# Side-chain preferences of an antibody against a bacterial BRCT domain-containing protein

A tyrosine on a helical stretch of a bacterial BRCT domain-containing protein marks the site considered here, amid nonpolar residues and a rim of charged ones. The binder is an antibody Fv. All structures, and every gain or loss in binding, come from computation rather than experiment.

Target sequence: MNIRIQNFGENLLNRPSGREAFLMAKAYIFKDIKPTEEIVLDFEEIKVMTPSWLDEFITGIKTEFNNELKYINTENPSVSASLKTILV

Starting antibody: VH: QVQLVQSGAEVKKPGSSVKVSCKASGGTSNKVIYSWVRQAPGQGLEYLGYIIPFIDFTNYNEKFKGRVTITADKSTSTAYMELSSLRSEDTAVYYCARSERTGEDGRFYKEVWGQGTMVTVSS VL: DVVMTQSPLSLPVTLGQPASISCRSSQSLVDDDGITLLNWFQQRPGQSPRRLIYKASTRASGVPDRFSGSGSGTDFTLKISRVEAEDVGVYYCMQSLTDDWTFGQGTKLEIK

The two are predicted to dock like this:
Amino acid sequence: MNIRIQNFGENLLNRPSGREAFLMAKAYIFKDIKPTEEIVLDFEEIKVMTPSWLDEFITGIKTEFNNELKYINTENPSVSASLKTILV
Amino acid sequence: QVQLVQSGAEVKKPGSSVKVSCKASGGTSNKVIYSWVRQAPGQGLEYLGYIIPFIDFTNYNEKFKGRVTITADKSTSTAYMELSSLRSEDTAVYYCARSERTGEDGRFYKEVWGQGTMVTVSS
Amino acid sequence: DVVMTQSPLSLPVTLGQPASISCRSSQSLVDDDGITLLNWFQQRPGQSPRRLIYKASTRASGVPDRFSGSGSGTDFTLKISRVEAEDVGVYYCMQSLTDDWTFGQGTKLEIK
Repeated sequence: MNIRIQNFGENLLNRPSGREAFLMAKAYIFKDIKPTEEIVLDFEEIKVMTPSWLDEFITGIKTEFNNELKYINTENPSVSASLKTILV
Repeated sequence: QVQLVQSGAEVKKPGSSVKVSCKASGGTSNKVIYSWVRQAPGQGLEYLGYIIPFIDFTNYNEKFKGRVTITADKSTSTAYMELSSLRSEDTAVYYCARSERTGEDGRFYKEVWGQGTMVTVSS
Repeated sequence: DVVMTQSPLSLPVTLGQPASISCRSSQSLVDDDGITLLNWFQQRPGQSPRRLIYKASTRASGVPDRFSGSGSGTDFTLKISRVEAEDVGVYYCMQSLTDDWTFGQGTKLEIK
């Protein structure tokens, strides 16, 4: 399953919007996810994001789903720094 | 206030296709769901599917999978439902609904409905 | 497939009296977070459907407080405390727990 993070819009900057994005993904996107499916987070075209937004989104997934996470197109500096902060 | 206007009534022959449009006006957000429901004459409501345009996500009722296609044009705030291989039992009023988030559980409950589009399938 | 069963299918009511509509699901409608994904819709004659209740008991915006929803698990009730002439129509329960949303058969409310 591929999730284009840029589709959650320009407000990737705070915990409340990260939590909202996770709850929507849970309610609609992950509803039919199979246990063997890989969740691919695609950061293509992200201009800026914060560790707080990303932490809420990823923590939601890891808390409620056992699916393997992969991260692609992570070259943007704010994306790379956010991932480094959260995944350490 | 958001208003939904659907395309006009259609009369179709069995085996053909129909495409119903649903245009939103007055809305300030593109973070919405468009859903489609139909009602045969004298019958109850039946879910067809929905689209979440801003994340490019579509869900179809399994009963209609392979015959229904739901699309949206974000630039015109218009959703479309196409039903192929029409049968007489597809004669119904087709409704669209546009829903916005209520904010607490990530779900979309704040909605408005289109006026309905009568599709008649007869030979 | 979640089957939704309404009772009664026809409900004649005296104006000003209470009305009660039952809905039963073939499985629990409670999700992993404890949210009950049961909805009620009203369809007045010749009109599009309108959401009345979501999450079993939460009134949608603009819905009069004479409408209330209750229940949990598999058994649900929509109540109208005092029926008004404008309440004539068909009422549907709907589950949104699964990907294939399903409606009950509908309950036609009439003034007798």

Residues are numbered sequentially along each chain; antibody residues are labelled heavy or light. In the starting model the tyrosine, target Y28, is surrounded by heavy I33, Y50, I52, F57 and F108, while the light chain faces target K26 and K31. Each variant is made from, and compared with, the best design so far.

## Heavy D56S

Heavy D56, in CDR-H2, only grazes target N7. Replacing it with serine leaves predicted affinity about the same, and the starting design is retained. Serine makes equally marginal contact, suggesting that the charge contributes little here.

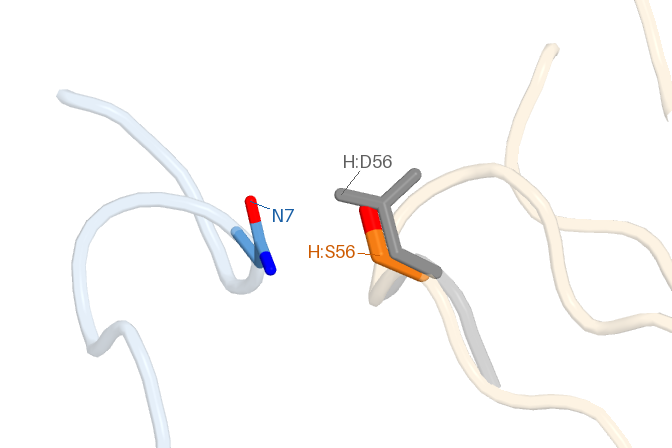
Heavy D56S beside target N7, with the old side chain in gray, the new one in orange and target residues in blue. Dashes in these pictures mark polar contacts in a single prediction; some don't hold up in repeat predictions, and the text doesn't count them.

## Heavy G106L

Heavy G106, in CDR-H3, brushes target L23, M24, A27 and Y28. Leucine in its place is expected to reduce affinity greatly and is not kept. The variant cannot be placed reliably on the target, so its contacts are unknown. This loop may depend on glycine's small size or backbone freedom.

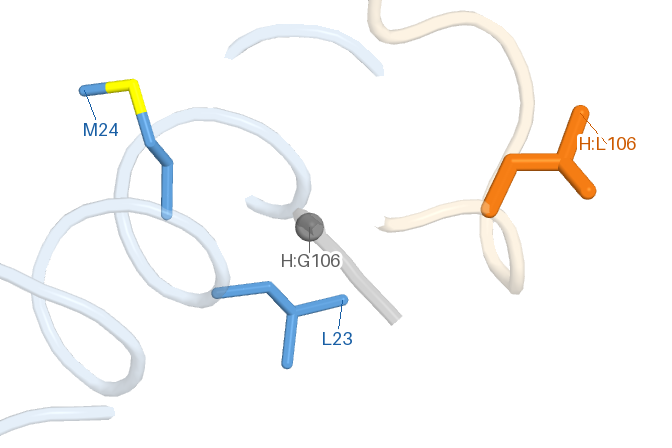
Heavy G106L, laid onto the earlier design's pose, with target L23 and M24.

## Light T98P

Proline replaces light T98, a CDR-L3 residue whose backbone hydrogen-bonds to target K31. A large reduction in affinity is expected, so threonine stays. No dependable binding geometry emerges. Proline restricts the backbone and lacks an amide hydrogen, which could distort the segment that meets the lysine.

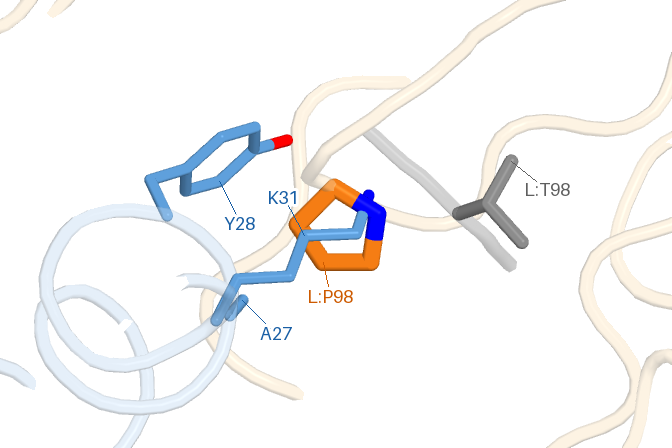
Light T98P, superimposed on the earlier design's pose, with target A27, Y28 and K31.

## Heavy R107Q and light L97N

This variant combines heavy R107Q with light L97N. The arginine rests against target A27, close to the like charge of target K31, and the leucine's backbone hydrogen-bonds to that lysine. Together the mutations are expected to reduce affinity, and neither is retained. The modelled complex is too uncertain to explain the loss, which cannot be assigned to either mutation alone.

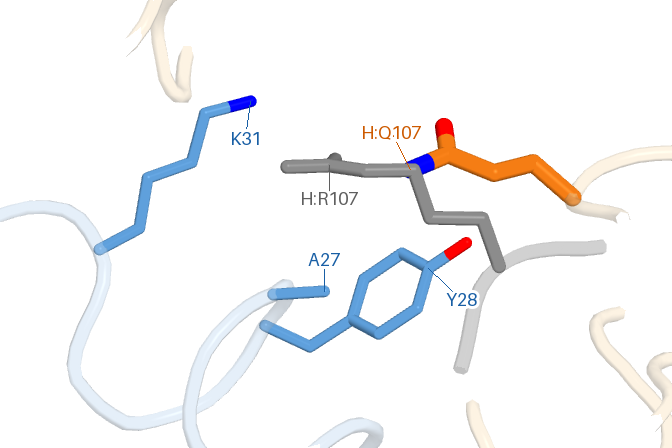
Heavy R107Q with target A27, Y28 and K31.

## Heavy I33Q and heavy I55L

Heavy I33, in CDR-H1, lies against target Y28 and becomes glutamine; heavy I55, in CDR-H2, contacts target N7, M24 and I29 and becomes leucine. The pair is expected to enhance affinity, making this the best design so far.

The glutamine scarcely reaches target Y28, while the leucine settles against target F8. Heavy R101 gains contact with target M24, and heavy R107 is no longer near target K31, although heavy F57 and F108 lose their packing with target I29 and M24, respectively. Repacking and relief of repulsion may both help, but the mutations' separate contributions are unresolved.

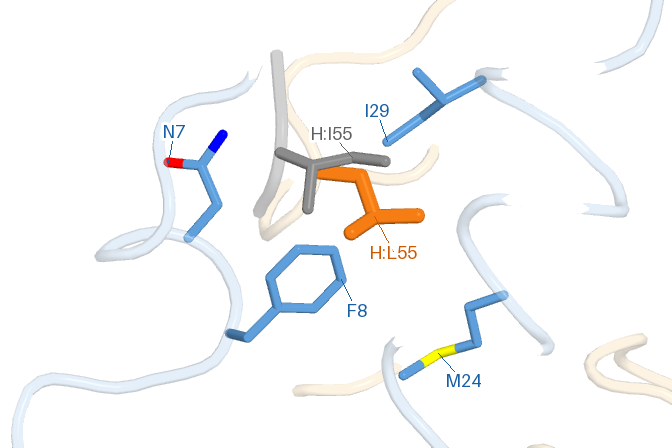
Heavy I55L with target N7, F8, M24 and I29.

## Heavy G106L and light T98I

Heavy G106L is now paired with light T98I. The glycine skims target L23, M24, A27 and Y28, and the threonine only grazes target K31. Predicted affinity is essentially unchanged, and the pair is not adopted.

The leucine meets target M24 and A27 and hydrogen-bonds through its backbone to target Y28; the isoleucine makes no lasting contact. Among other shifts, heavy K31 gains a salt bridge to target E20 while light D33 loses one to target K26. Gains and losses may cancel. Whether leucine is tolerated because of light T98I or the altered background is unclear.

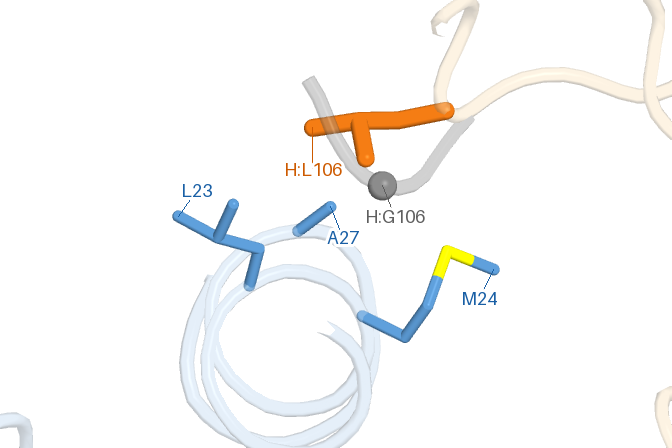
Heavy G106L with target L23, M24 and A27.

## Heavy I52V

Shortening heavy I52 to valine removes one carbon from a CDR-H2 side chain that presses against target Y28. The mutation is expected to reduce affinity, so isoleucine remains. Valine still meets the tyrosine, and neighbouring heavy residues gain contacts, while light L97 loses its backbone hydrogen bond to target K31. These changes do not clearly explain the result; isoleucine may simply fill the space better.

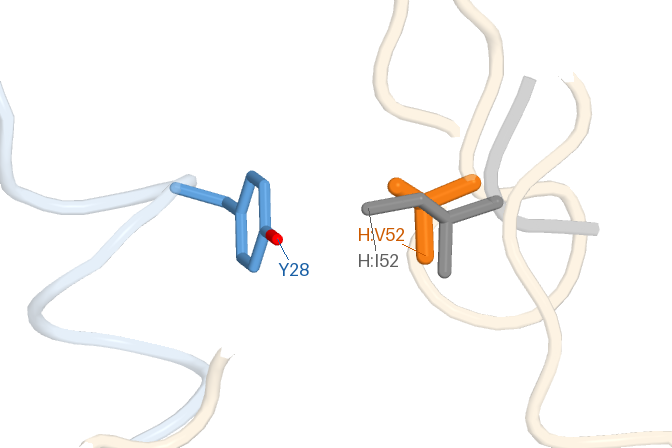
Heavy I52V beside target Y28.

## Heavy F57V

Heavy F57, another CDR-H2 residue lying against target Y28, becomes valine. Enhanced affinity is expected, and the mutation joins the best design so far. Valine preserves the tyrosine contact, while light D32 gains a salt bridge to target K26 and light D99 packs against target K31. Removing the bulky ring plausibly lets the light chain settle closer to these lysines.

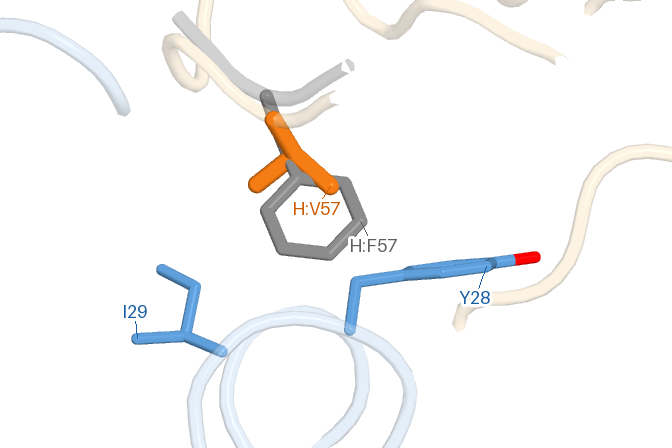
Heavy F57V with target Y28 and I29.

## Heavy V57L

The newly introduced heavy V57, in contact with target Y28, is lengthened to leucine. This is expected to reduce affinity, and valine is kept. Leucine also reaches the tyrosine, but the light-chain contacts that came with valine disappear. Their absence with both leucine and phenylalanine supports the inference that a compact side chain here helps seat the rest of the antibody.

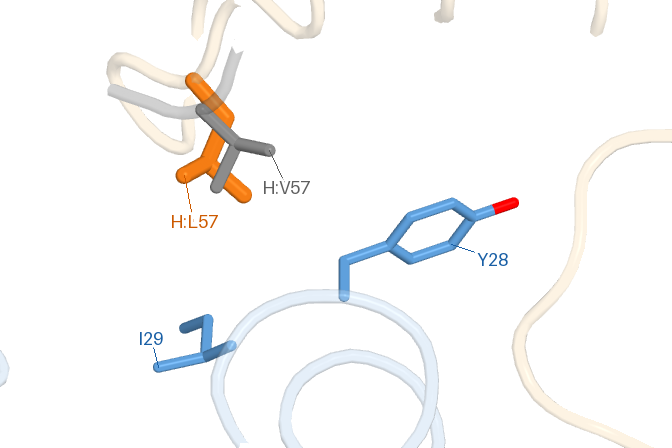
Heavy V57L with target Y28 and I29.

## Heavy G106M

Methionine replaces heavy G106, which makes glancing contact with target L23, M24 and Y28. The prediction is for reduced affinity, so glycine stays. Methionine packs against target L23 and M24, and its backbone hydrogen-bonds to target Y28. However, heavy R107 loses its packing with target A27 and Y28, and light D32 its salt bridge. The added bulk seems to make contacts at the expense of existing ones.

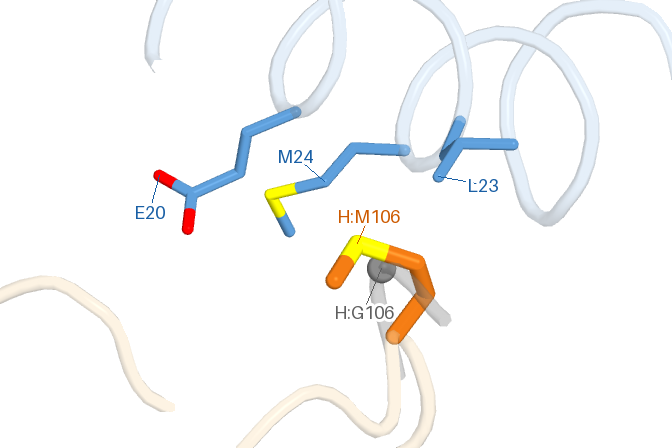
Heavy G106M with target E20, L23 and M24.

## Light D33K

Light D33, in CDR-L1, forms a salt bridge with target K26 while sitting near the like charge of target E64. Reversing its charge with lysine is expected to reduce affinity, and aspartate is retained. Lysine pairs with target E64 but now lies against the positive target K26, and light D99 loses its packing with target K31. Of these neighbouring charges, target K26 appears the more useful partner.

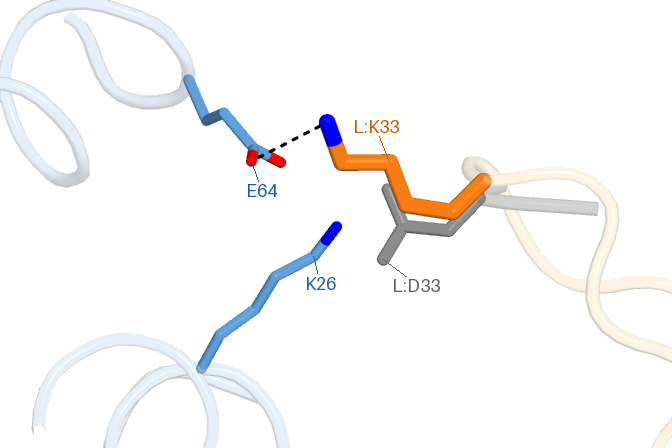
Light D33K with target K26 and E64.

## Heavy R101S

Heavy R101, in CDR-H3, lies along target E20 and M24 and forms a salt bridge with the glutamate. Substituting serine is expected to enhance affinity, and this variant becomes the best design so far. Serine hydrogen-bonds to target E20, and heavy F108 regains contact with target M24, although the light D32 salt bridge and light D99 packing are lost. A short polar residue may satisfy the glutamate while leaving the methionine accessible to the phenylalanine.

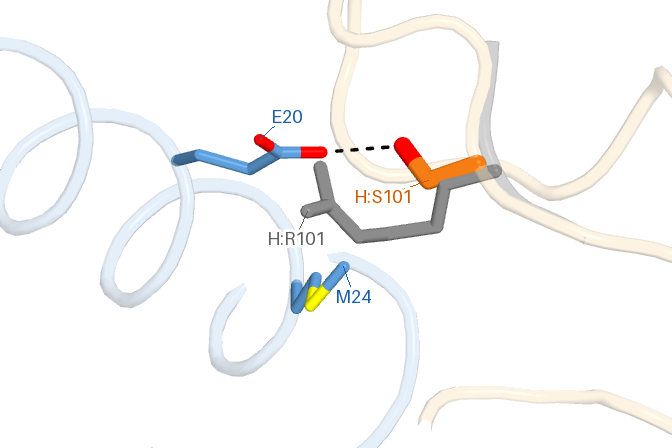
Heavy R101S with target E20 and M24.

## Heavy I52R

Heavy I52, still against target Y28, is changed to arginine. Affinity is expected to fall sharply, and the mutation is discarded. No trustworthy model of the complex results, but a long, charged side chain probably fits poorly where even the shorter valine is disfavored.

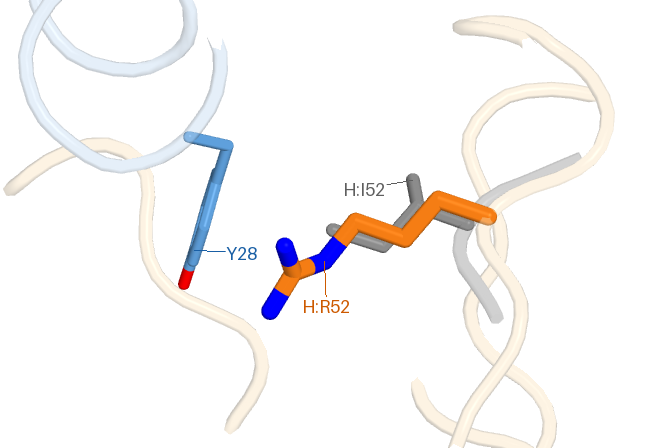
Heavy I52R beside target Y28.

## Heavy G106L in the heavy S101 background

Leucine alone replaces heavy G106, which lightly touches target L23, M24 and Y28. The mutation is expected to reduce affinity greatly and is not carried forward. Leucine contacts target E20, L23 and M24, but hydrogen bonds from heavy K31, F54 and S101 to target F8, N7 and E20, respectively, are lost. Bulk here seems to force rearrangements, with a cost that depends on the surrounding sequence.

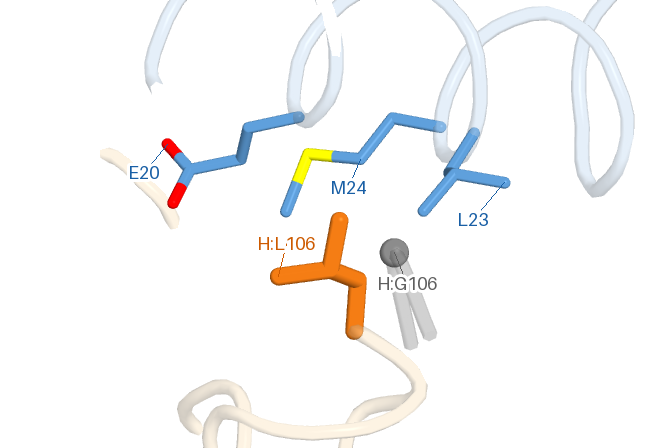
Heavy G106L with target E20, L23 and M24.

## Heavy F108N

Asparagine replaces heavy F108, the CDR-H3 ring spanning target M24 and Y28. Reduced affinity is expected, so phenylalanine remains. Asparagine contacts the tyrosine and hydrogen-bonds to it through both side chain and backbone, but no longer packs against the methionine. The polar bonds apparently do not repay the lost nonpolar surface.

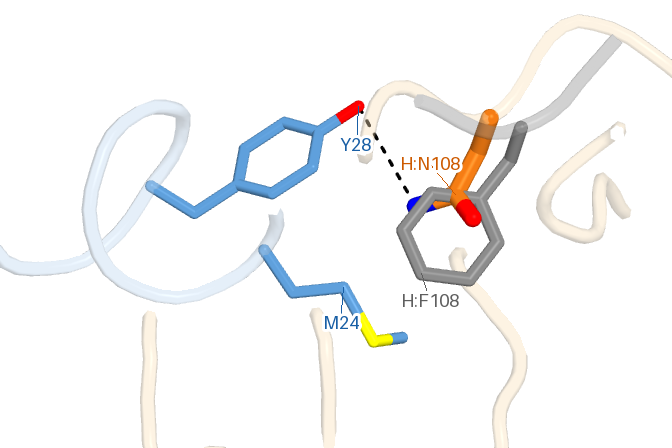
Heavy F108N with target M24 and Y28.

## The resulting design and the target's preferences

The best design overall carries heavy I33Q, I55L, F57V and R101S. Together they are expected to enhance affinity greatly over the start, and the interface is modelled with confidence.

Final antibody: VH: QVQLVQSGAEVKKPGSSVKVSCKASGGTSNKVQYSWVRQAPGQGLEYLGYIIPFLDVTNYNEKFKGRVTITADKSTSTAYMELSSLRSEDTAVYYCARSESTGEDGRFYKEVWGQGTMVTVSS VL: DVVMTQSPLSLPVTLGQPASISCRSSQSLVDDDGITLLNWFQQRPGQSPRRLIYKASTRASGVPDRFSGSGSGTDFTLKISRVEAEDVGVYYCMQSLTDDWTFGQGTKLEIK

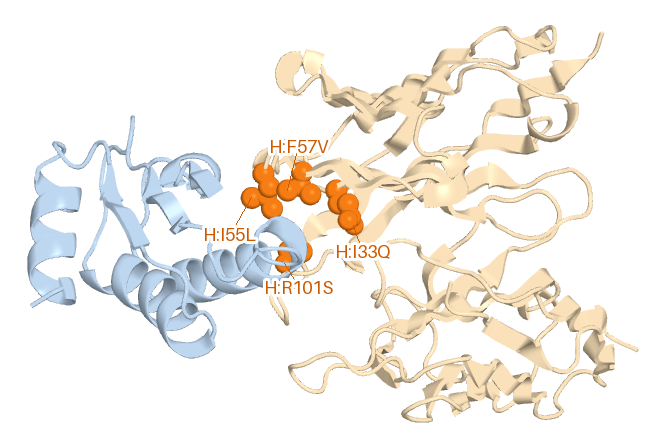
The final complex, with the target in pale blue, the antibody in pale orange and side chains that differ from the start as orange spheres.

The predictions favor a closely fitted, largely nonpolar surround for target Y28, supplied by heavy Y50, I52, L55, V57 and F108, with heavy R107 alongside. Size matters: isoleucine is preferred to valine at heavy 52, whereas valine is preferred to leucine or phenylalanine at heavy 57. Heavy F54 and F108 cover target M24, and heavy L55 reaches target F8, though its predicted benefit is seen only together with heavy Q33.

At the rim, the predictions favor a small hydrogen-bonding residue at heavy 101 for target E20 and an acidic one at light 33 for target K26. Light D99 also pairs with target K31 in the final model. They disfavor arginine at heavy 52, asparagine at heavy 108, proline at light 98 and the combination of heavy R107Q with light L97N. Heavy 106 is best left as glycine: larger residues there can add contacts, but no variant carrying one improves predicted affinity.